Target, glycine cleavage system H protein from Planctomycetota: MDPAQLRYAPTHEWVDIQGDTATVGISRFAVDQLTDLLTIELPSVGTHVVAGKSFGEVESVKSVNDVYAPISGEVVAVNEPLAANVQLLSEDPYAKGWLVKIKVADPAEADKLLDYAAYEKKIAEDEH

Starting nanobody (VHH), numbered sequentially along the chain: EVQLVESGGGVVQPGGSLRLSCAASGSLSRFDRVYWYRQAAGIERELIATIDNGGITNYVDSVKGRFTISRDNSENTMYLQMNSLRAEDTGLYYCAAKYPVSEGGIRYWGQGTLVTVSS

Co-folded model of the target and the binder:
Amino acid sequence: MDPAQLRYAPTHEWVDIQGDTATVGISRFAVDQLTDLLTIELPSVGTHVVAGKSFGEVESVKSVNDVYAPISGEVVAVNEPLAANVQLLSEDPYAKGWLVKIKVADPAEADKLLDYAAYEKKIAEDEH
Amino acid sequence: EVQLVESGGGVVQPGGSLRLSCAASGSLSRFDRVYWYRQAAGIERELIATIDNGGITNYVDSVKGRFTISRDNSENTMYLQMNSLRAEDTGLYYCAAKYPVSEGGIRYWGQGTLVTVSS
């Protein structure tokens, strides 16, 4: 996926909305903050997630980090290979590293997310 | 509250083996994932091995090929088989177990068992 076409949460999750389905991942910036990523835990298909609430977890050798839902809805797909090969997340966070697909409950929530320009400004400010 | 109790730590020579056990006071099958961590003196605690309820394992590179995590849900016990031990494997070893995130993701910790690798 093209990072410039995505929407972003301030907590570094990205979303790509195609029709009523949102694909969710975490940004390259978030992945780069994780050293020696070991596990990812994601909800099951059928789980309802709420925008701004934790729905998953990534763990590196040194840290545990929540993954927050950028948009509310029902999980309709999970990237099952990711559990056995978590390096895909660090190698290709915008394509092979996708986490879940959500059937969107409220499309208006996407208007609250950052576009690419706003997100790039946010992470540039956070690095200082 | 679930209690986790580690055992099997001790003193071993380089190249030796140990098997660590972690007994759960409740049903281990309720946990989505179980873990081993270690903490060497002066270093932050590190995740070294994990196994989920489906049997998928992950290891930090420094222990791959030498350590094996397993779980026996029928005995409410998880294990860490440690082979080809090195001096740098010395530390306090903790087990942990975590409920699924859909159930709040509560993580429980053991108190640790000491492993010393010295000639």

All structures and binding changes here are predicted by a computational model, and none is measured.

## Variant 1: Y35K

Y35K, in the binder's CDR1, lowers predicted affinity relative to the starting design. The swap replaces a broad aromatic ring with a flexible, positively charged chain. Neither version can be placed reliably on the target, so there are no contacts to explain the drop. The starting design remains the incumbent, the best design so far and the base for the next swap.

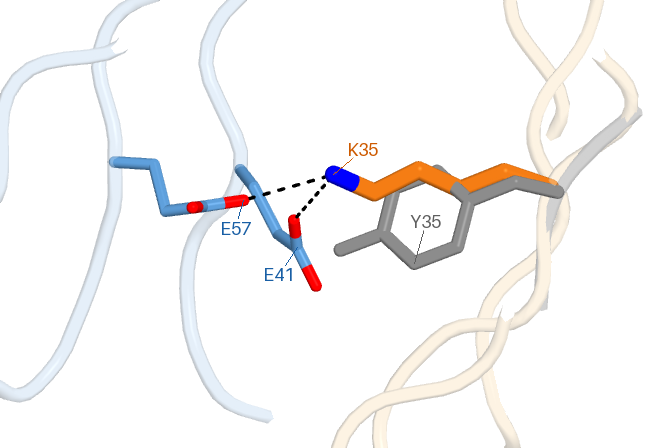
Y35K near target E41 and E57, with the old binder laid onto the new pose, the old side chain in gray, the new one in orange and target residues in blue. The close-ups each come from a single predicted structure, whose polar contacts are dashed; the text goes by what most predictions agree on, which may be fewer bonds.

## Variant 2: Y59L

With Y59L in the binder's CDR2, predicted affinity is lower. Leucine keeps some of tyrosine's hydrophobic character but gives up the ring and the hydroxyl. The binding geometry is uncertain both before and after, which leaves open whether the cost arises at the interface or within the nanobody. The binder keeps Y59.

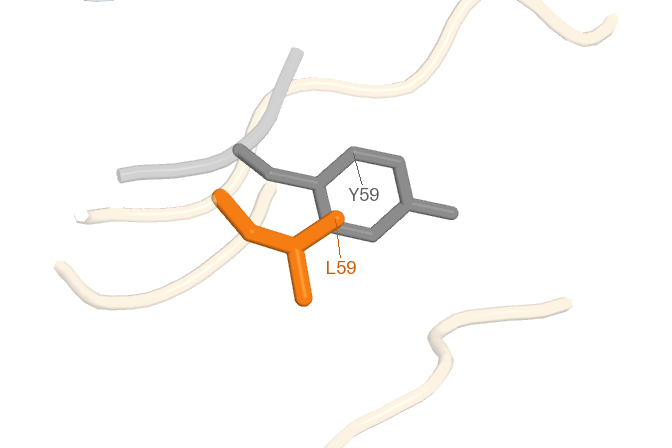
The binder's Y59L swap, with no target residue close enough to be drawn.

## Variant 3: N58V

Predicted affinity falls with N58V, also in CDR2. A polar amide that can give and accept hydrogen bonds becomes a nonpolar side chain that branches close to the backbone. The model still finds no dependable arrangement of the two proteins, so the loss cannot be tied to a contact. The starting design stays in place.

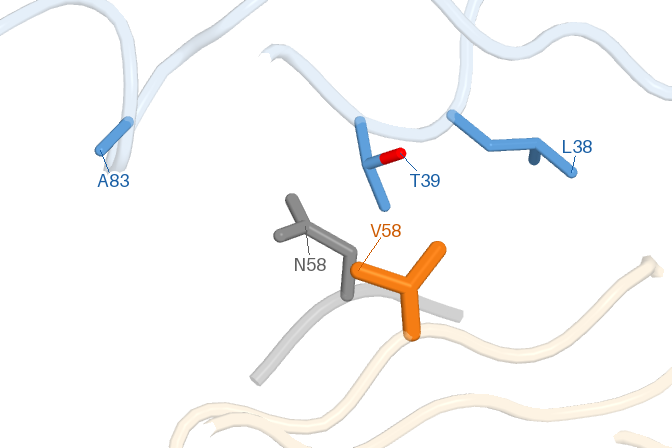
N58V on the binder, shown with target L38, T39 and A83.

## Variant 4: D32N+G54K

D32N+G54K, pairing a CDR1 swap with one in CDR2, gives much higher predicted affinity. Where the starting design has no trustworthy placement, this variant settles into a defined one. Binder N32 forms a hydrogen bond to target E41, on a strand, and binder K54 makes a salt bridge with target E80, on a helix.

Both swaps make the binder more positive, and both new side chains meet glutamates. A plausible reading is that asparagine removes a repulsion from aspartate while keeping nearly the same shape, and lysine supplies reach and charge that glycine lacks. Their separate shares are unknown because they arrive together. Both carry forward in the new incumbent.

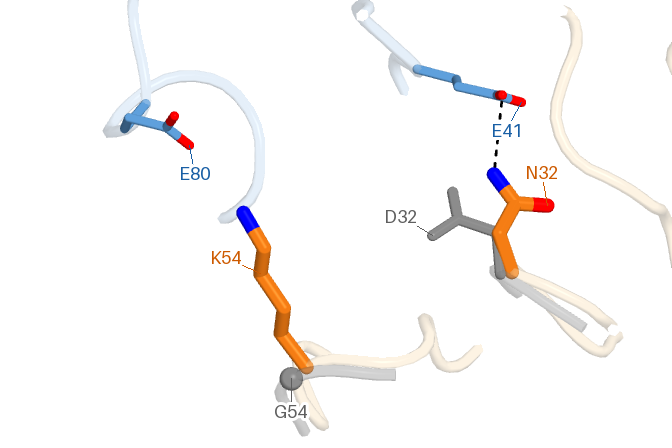
D32N and G54K on the binder, with target E41 and E80.

## Variant 5: N58A+K98R

N58A+K98R leaves predicted affinity about the same. In the incumbent, binder N58 hydrogen-bonds to the backbone of target L38 and rests against L38 and T39. Alanine retains only the side-by-side contact with L38. In CDR3, binder K98 forms a salt bridge with target E41 and lies against E57, while arginine reverses those roles, pairing its charge with E57 and leaning on E41.

Other residues adjust too. Binder R33 gains packing and a salt bridge with target E41. Binder V101 picks up target P43 but loses its backbone hydrogen bond to E41 and its contacts with S54 and F55. Gains and losses may roughly cancel, and neither swap is kept.

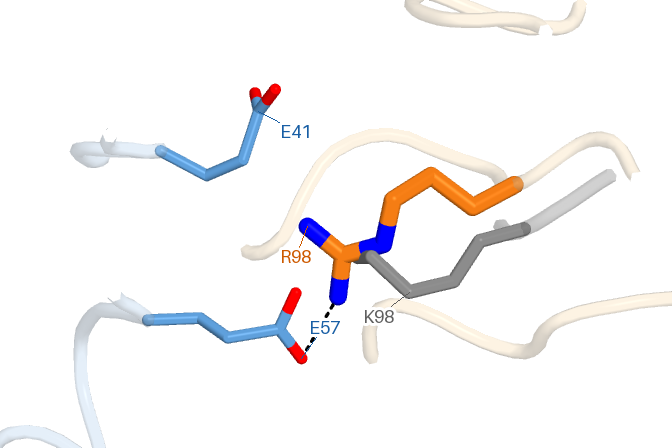
The binder's K98R swap beside target E41 and E57.

## Variant 6: N32G+P100F

Predicted affinity is much lower for N32G+P100F. Glycine at binder position 32 gives up the hydrogen bond to target E41 and makes no lasting contact in its place. In CDR3, phenylalanine only grazes E41, as proline does, so the larger ring adds no useful packing. Next to it, binder V101 loses contact with target S54.

Adding a glycine and removing a proline could also loosen both loops, making their bound shapes harder to hold. Either swap might account for most of the damage, and the incumbent is unchanged.

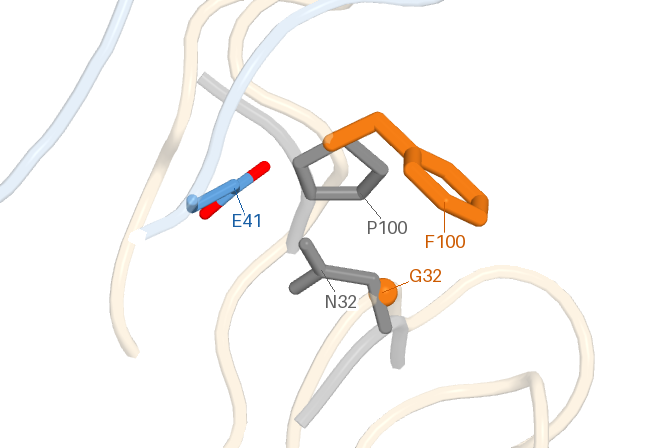
N32G and P100F on the binder, drawn with target E41.

## Variant 7: Y35A

Y35A raises predicted affinity. The binder's tyrosine only brushes target E57 and E59, and alanine has no persistent contact with the target, so the benefit appears indirect. Binder K98 gains a salt bridge with target E57, binder N32 packs against target E41, and binder N58 adds a hydrogen bond to the backbone of target A83. In exchange, binder T50 and N58 stop packing against target T39.

Removing a bulky, underused ring may let nearby side chains reach better partners. Lysine at this position does not help in variant 1, but it is still a long side chain and is tested on a different background. Y35A joins D32N and G54K in the incumbent.

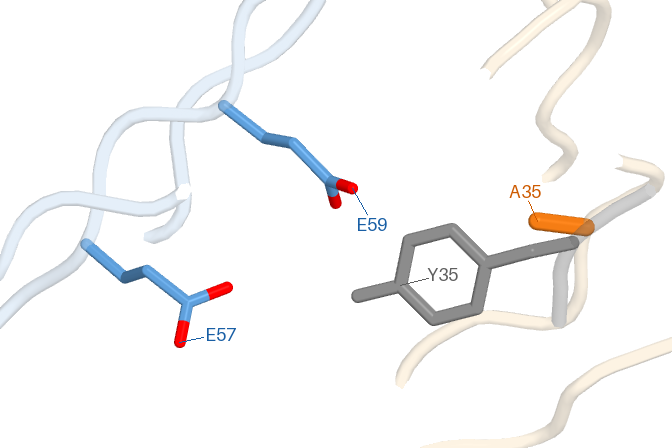
Y35A on the binder, alongside target E57 and E59.

## Variant 8: N32K+K98Y

N32K+K98Y sends predicted affinity far lower. In the incumbent, binder N32 sits against target E41, while binder K98 forms salt bridges with E41 and E57 and also packs against E57. After the swaps, the model can no longer place the nanobody with confidence.

Tyrosine cannot replace lysine's charge between those glutamates, which is a likely cost. The new lysine at binder position 32 preserves the net charge without rescuing the design, suggesting that the location of a charge matters. It could also be harmful in itself. Both swaps are dropped.

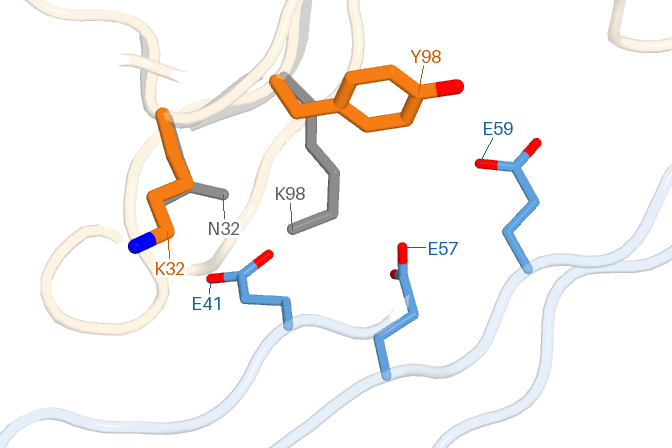
K98Y and N32K with target E41, E57 and E59, the variant laid onto the earlier design's pose.

## Variant 9: T50Y

The CDR2 swap T50Y makes predicted affinity much lower. Binder T50 has only a glancing contact with target T39, and with tyrosine there the complex has no reliable geometry. A light contact need not mean there is spare room: the ring may crowd the target strand or displace neighboring binder residues, though no contact confirms this. The incumbent keeps threonine.

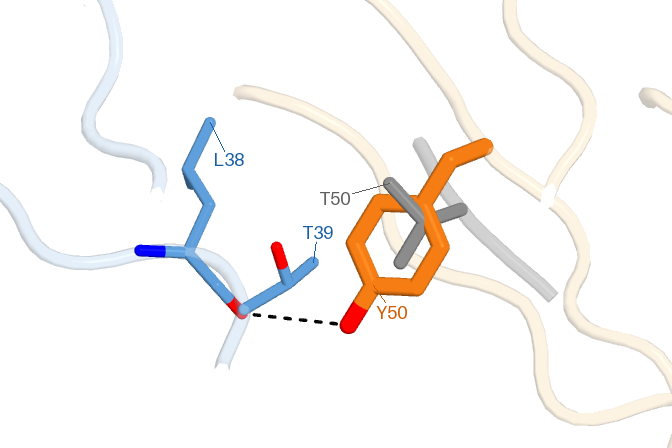
T50Y on the binder, near target L38 and T39.

## Variant 10: I56F

Predicted affinity drops with I56F in CDR2. Binder I56 nestles against the target's helical A83 and A84, whereas phenylalanine keeps only A84. Binder N58 also loses its hydrogen bond to the backbone of target A83.

These alanines offer a small nonpolar surface, which a compact, branched side chain seems to cover better than a flat ring. Extra hydrophobic bulk brings no advantage here, and I56 stays.

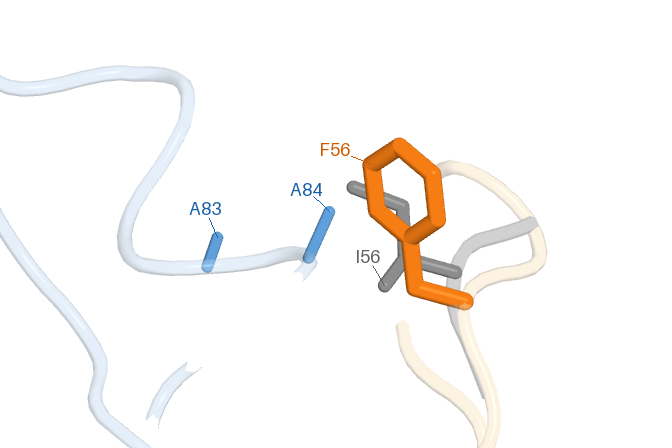
The binder's I56F swap with target A83 and A84.

## Variant 11: R107E

R107E, a charge reversal in CDR3, yields far lower predicted affinity. Binder R107 forms salt bridges with target E57 and E59 and lies against V64, all on strands. With glutamate in its place, the binding arrangement becomes uncertain.

The likely cause is electrostatic, since the swap removes an attraction and would put a negative charge beside the target's acids. As a single swap, it points directly to the importance of this position. The incumbent retains R107.

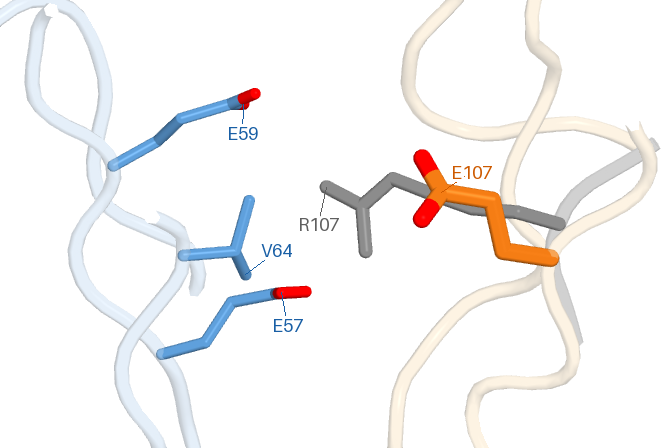
R107E on the binder, shown with target E57, E59 and V64.

## Variant 12: R33Y+N58G

For R33Y+N58G, predicted affinity is much lower. In the incumbent's CDR1, R33 hydrogen-bonds to and packs against target T39, and forms salt bridges with target E57 and E59. Binder N58 hydrogen-bonds to the backbone of target L38 and A83 and rests on L38. The variant has no dependable pose to compare with these.

Tyrosine removes a positive charge facing the acidic strands, and glycine removes the side chain at position 58 altogether. Either loss could matter, and this pair cannot separate them. Neither swap carries forward.

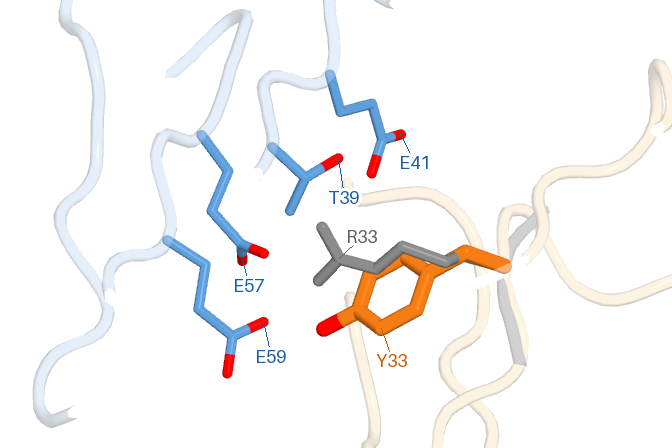
R33Y with target T39, E41, E57 and E59, the variant overlaid on the earlier design's pose.

## Variant 13: K54T+P100Q

K54T+P100Q lowers predicted affinity sharply. Before the swaps, binder K54 pairs with target E80 and binder P100 just skims target E41. Afterwards, the nanobody's position on the target is unresolved.

Threonine is short and neutral, so it cannot preserve the salt bridge. Glutamine may cost CDR3 the stiffness that proline provides. Both variants that replace P100 fare badly, but each also removes a polar contact through its other swap, so the proline's own role remains unproven. The incumbent stands.

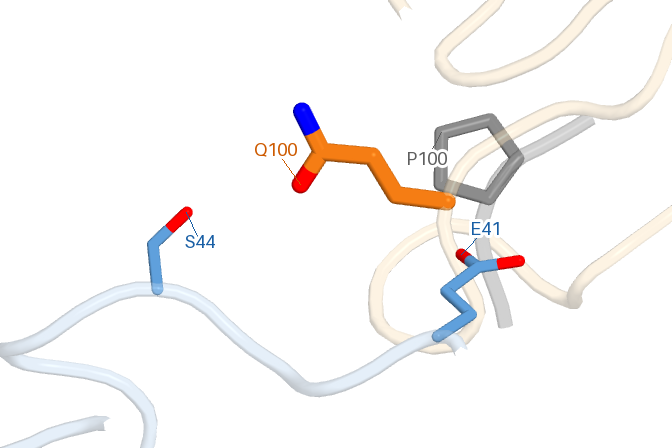
P100Q on the binder, near target E41 and S44.

## Variant 14: D52L

With D52L in CDR2, predicted affinity comes out lower. Binder D52 makes only faint contact with target A83, and leucine is similarly marginal against T39 and A83. Binder T50 regains its packing against target T39.

These contacts do not explain the decline. Aspartate may help shape the loop or suit a solvent-exposed spot better than leucine. Removing a negative charge evidently does not always help against this acidic site, and D52 is retained.

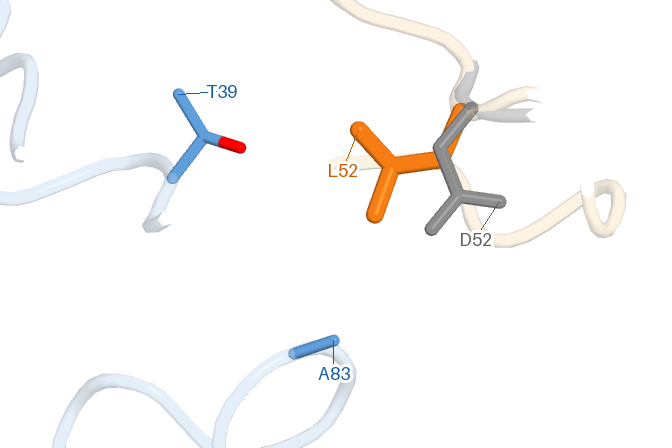
The binder's D52L swap beside target T39 and A83.

## Variant 15: T50S+N58A

Predicted affinity is higher with T50S+N58A, both in CDR2. Binder S50, like threonine, only grazes target T39. Binder A58 stays against target L38 but gives up asparagine's hydrogen bonds to the backbone of L38 and A83.

No new contact accounts for the gain. Smaller side chains may let this face of the nanobody sit more comfortably, and the amide's hydrogen bonds may scarcely repay the cost of taking it out of water. N58A also appears in variant 5, with a different partner and background and no net change, so neither swap can be credited alone. The pair is kept in the new incumbent.

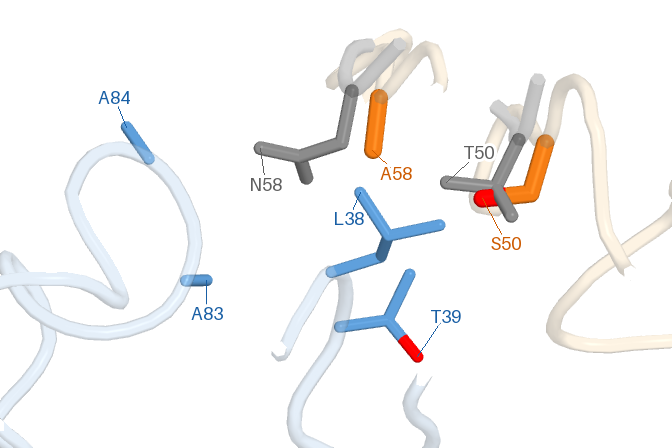
N58A and T50S on the binder, with target L38, T39, A83 and A84.

## The best design

The best design overall is variant 15: EVQLVESGGGVVQPGGSLRLSCAASGSLSRFNRVAWYRQAAGIERELIASIDNKGITAYVDSVKGRFTISRDNSENTMYLQMNSLRAEDTGLYYCAAKYPVSEGGIRYWGQGTLVTVSS

It carries D32N+Y35A+T50S+G54K+N58A. Its predicted affinity is much higher than that of the starting design, and its interface is modelled with confidence.

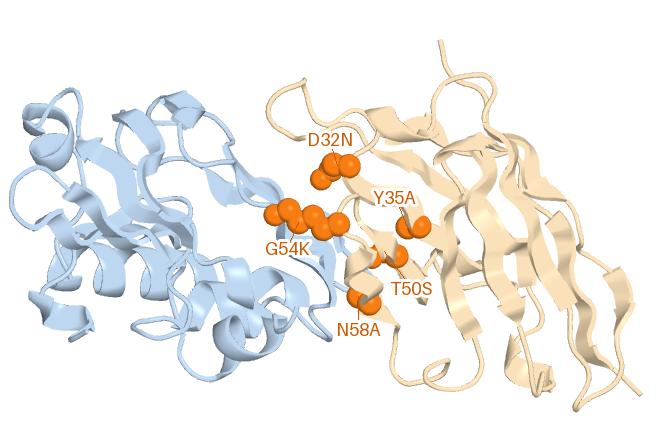
The whole final complex, with the target in pale blue, the binder in pale orange and the side chains that differ from the start as orange spheres.

## What this target wants

The predictions favor long, positively charged side chains placed to meet the target's glutamates. Binder K98 pairs with target E41 and E57, binder R107 with target E57 and E59, and binder K54 with target E80. At binder position 32, a neutral amide offers a hydrogen bond to target E41. Binder R33 also looks worth keeping, although in the final model it only packs against target T39.

Around those charges, the favored packing comes from modest nonpolar side chains: binder I56 on target A83 and A84, and binder A58 on target L38. Binder V101 lies across target E41, S54, F55 and G56, and its backbone hydrogen-bonds to E41.

The framework contributes as well, though no swap tests it. Binder Y37 hydrogen-bonds to target E59, and binder L47 rests on target L38, E59 and V61, with a backbone-to-backbone hydrogen bond to V61. Binder E46 and V60 also meet target V61, with E46 extending to target K62.

The predictions prefer small residues at binder positions 35 and 50, and disfavor aromatic bulk at 50 and 56, an acid at 107 and leucine at 52. On the less direct evidence of paired swaps, they also argue against trading the binder's R33, K54 or K98 for neutral residues, or replacing its N32 or P100.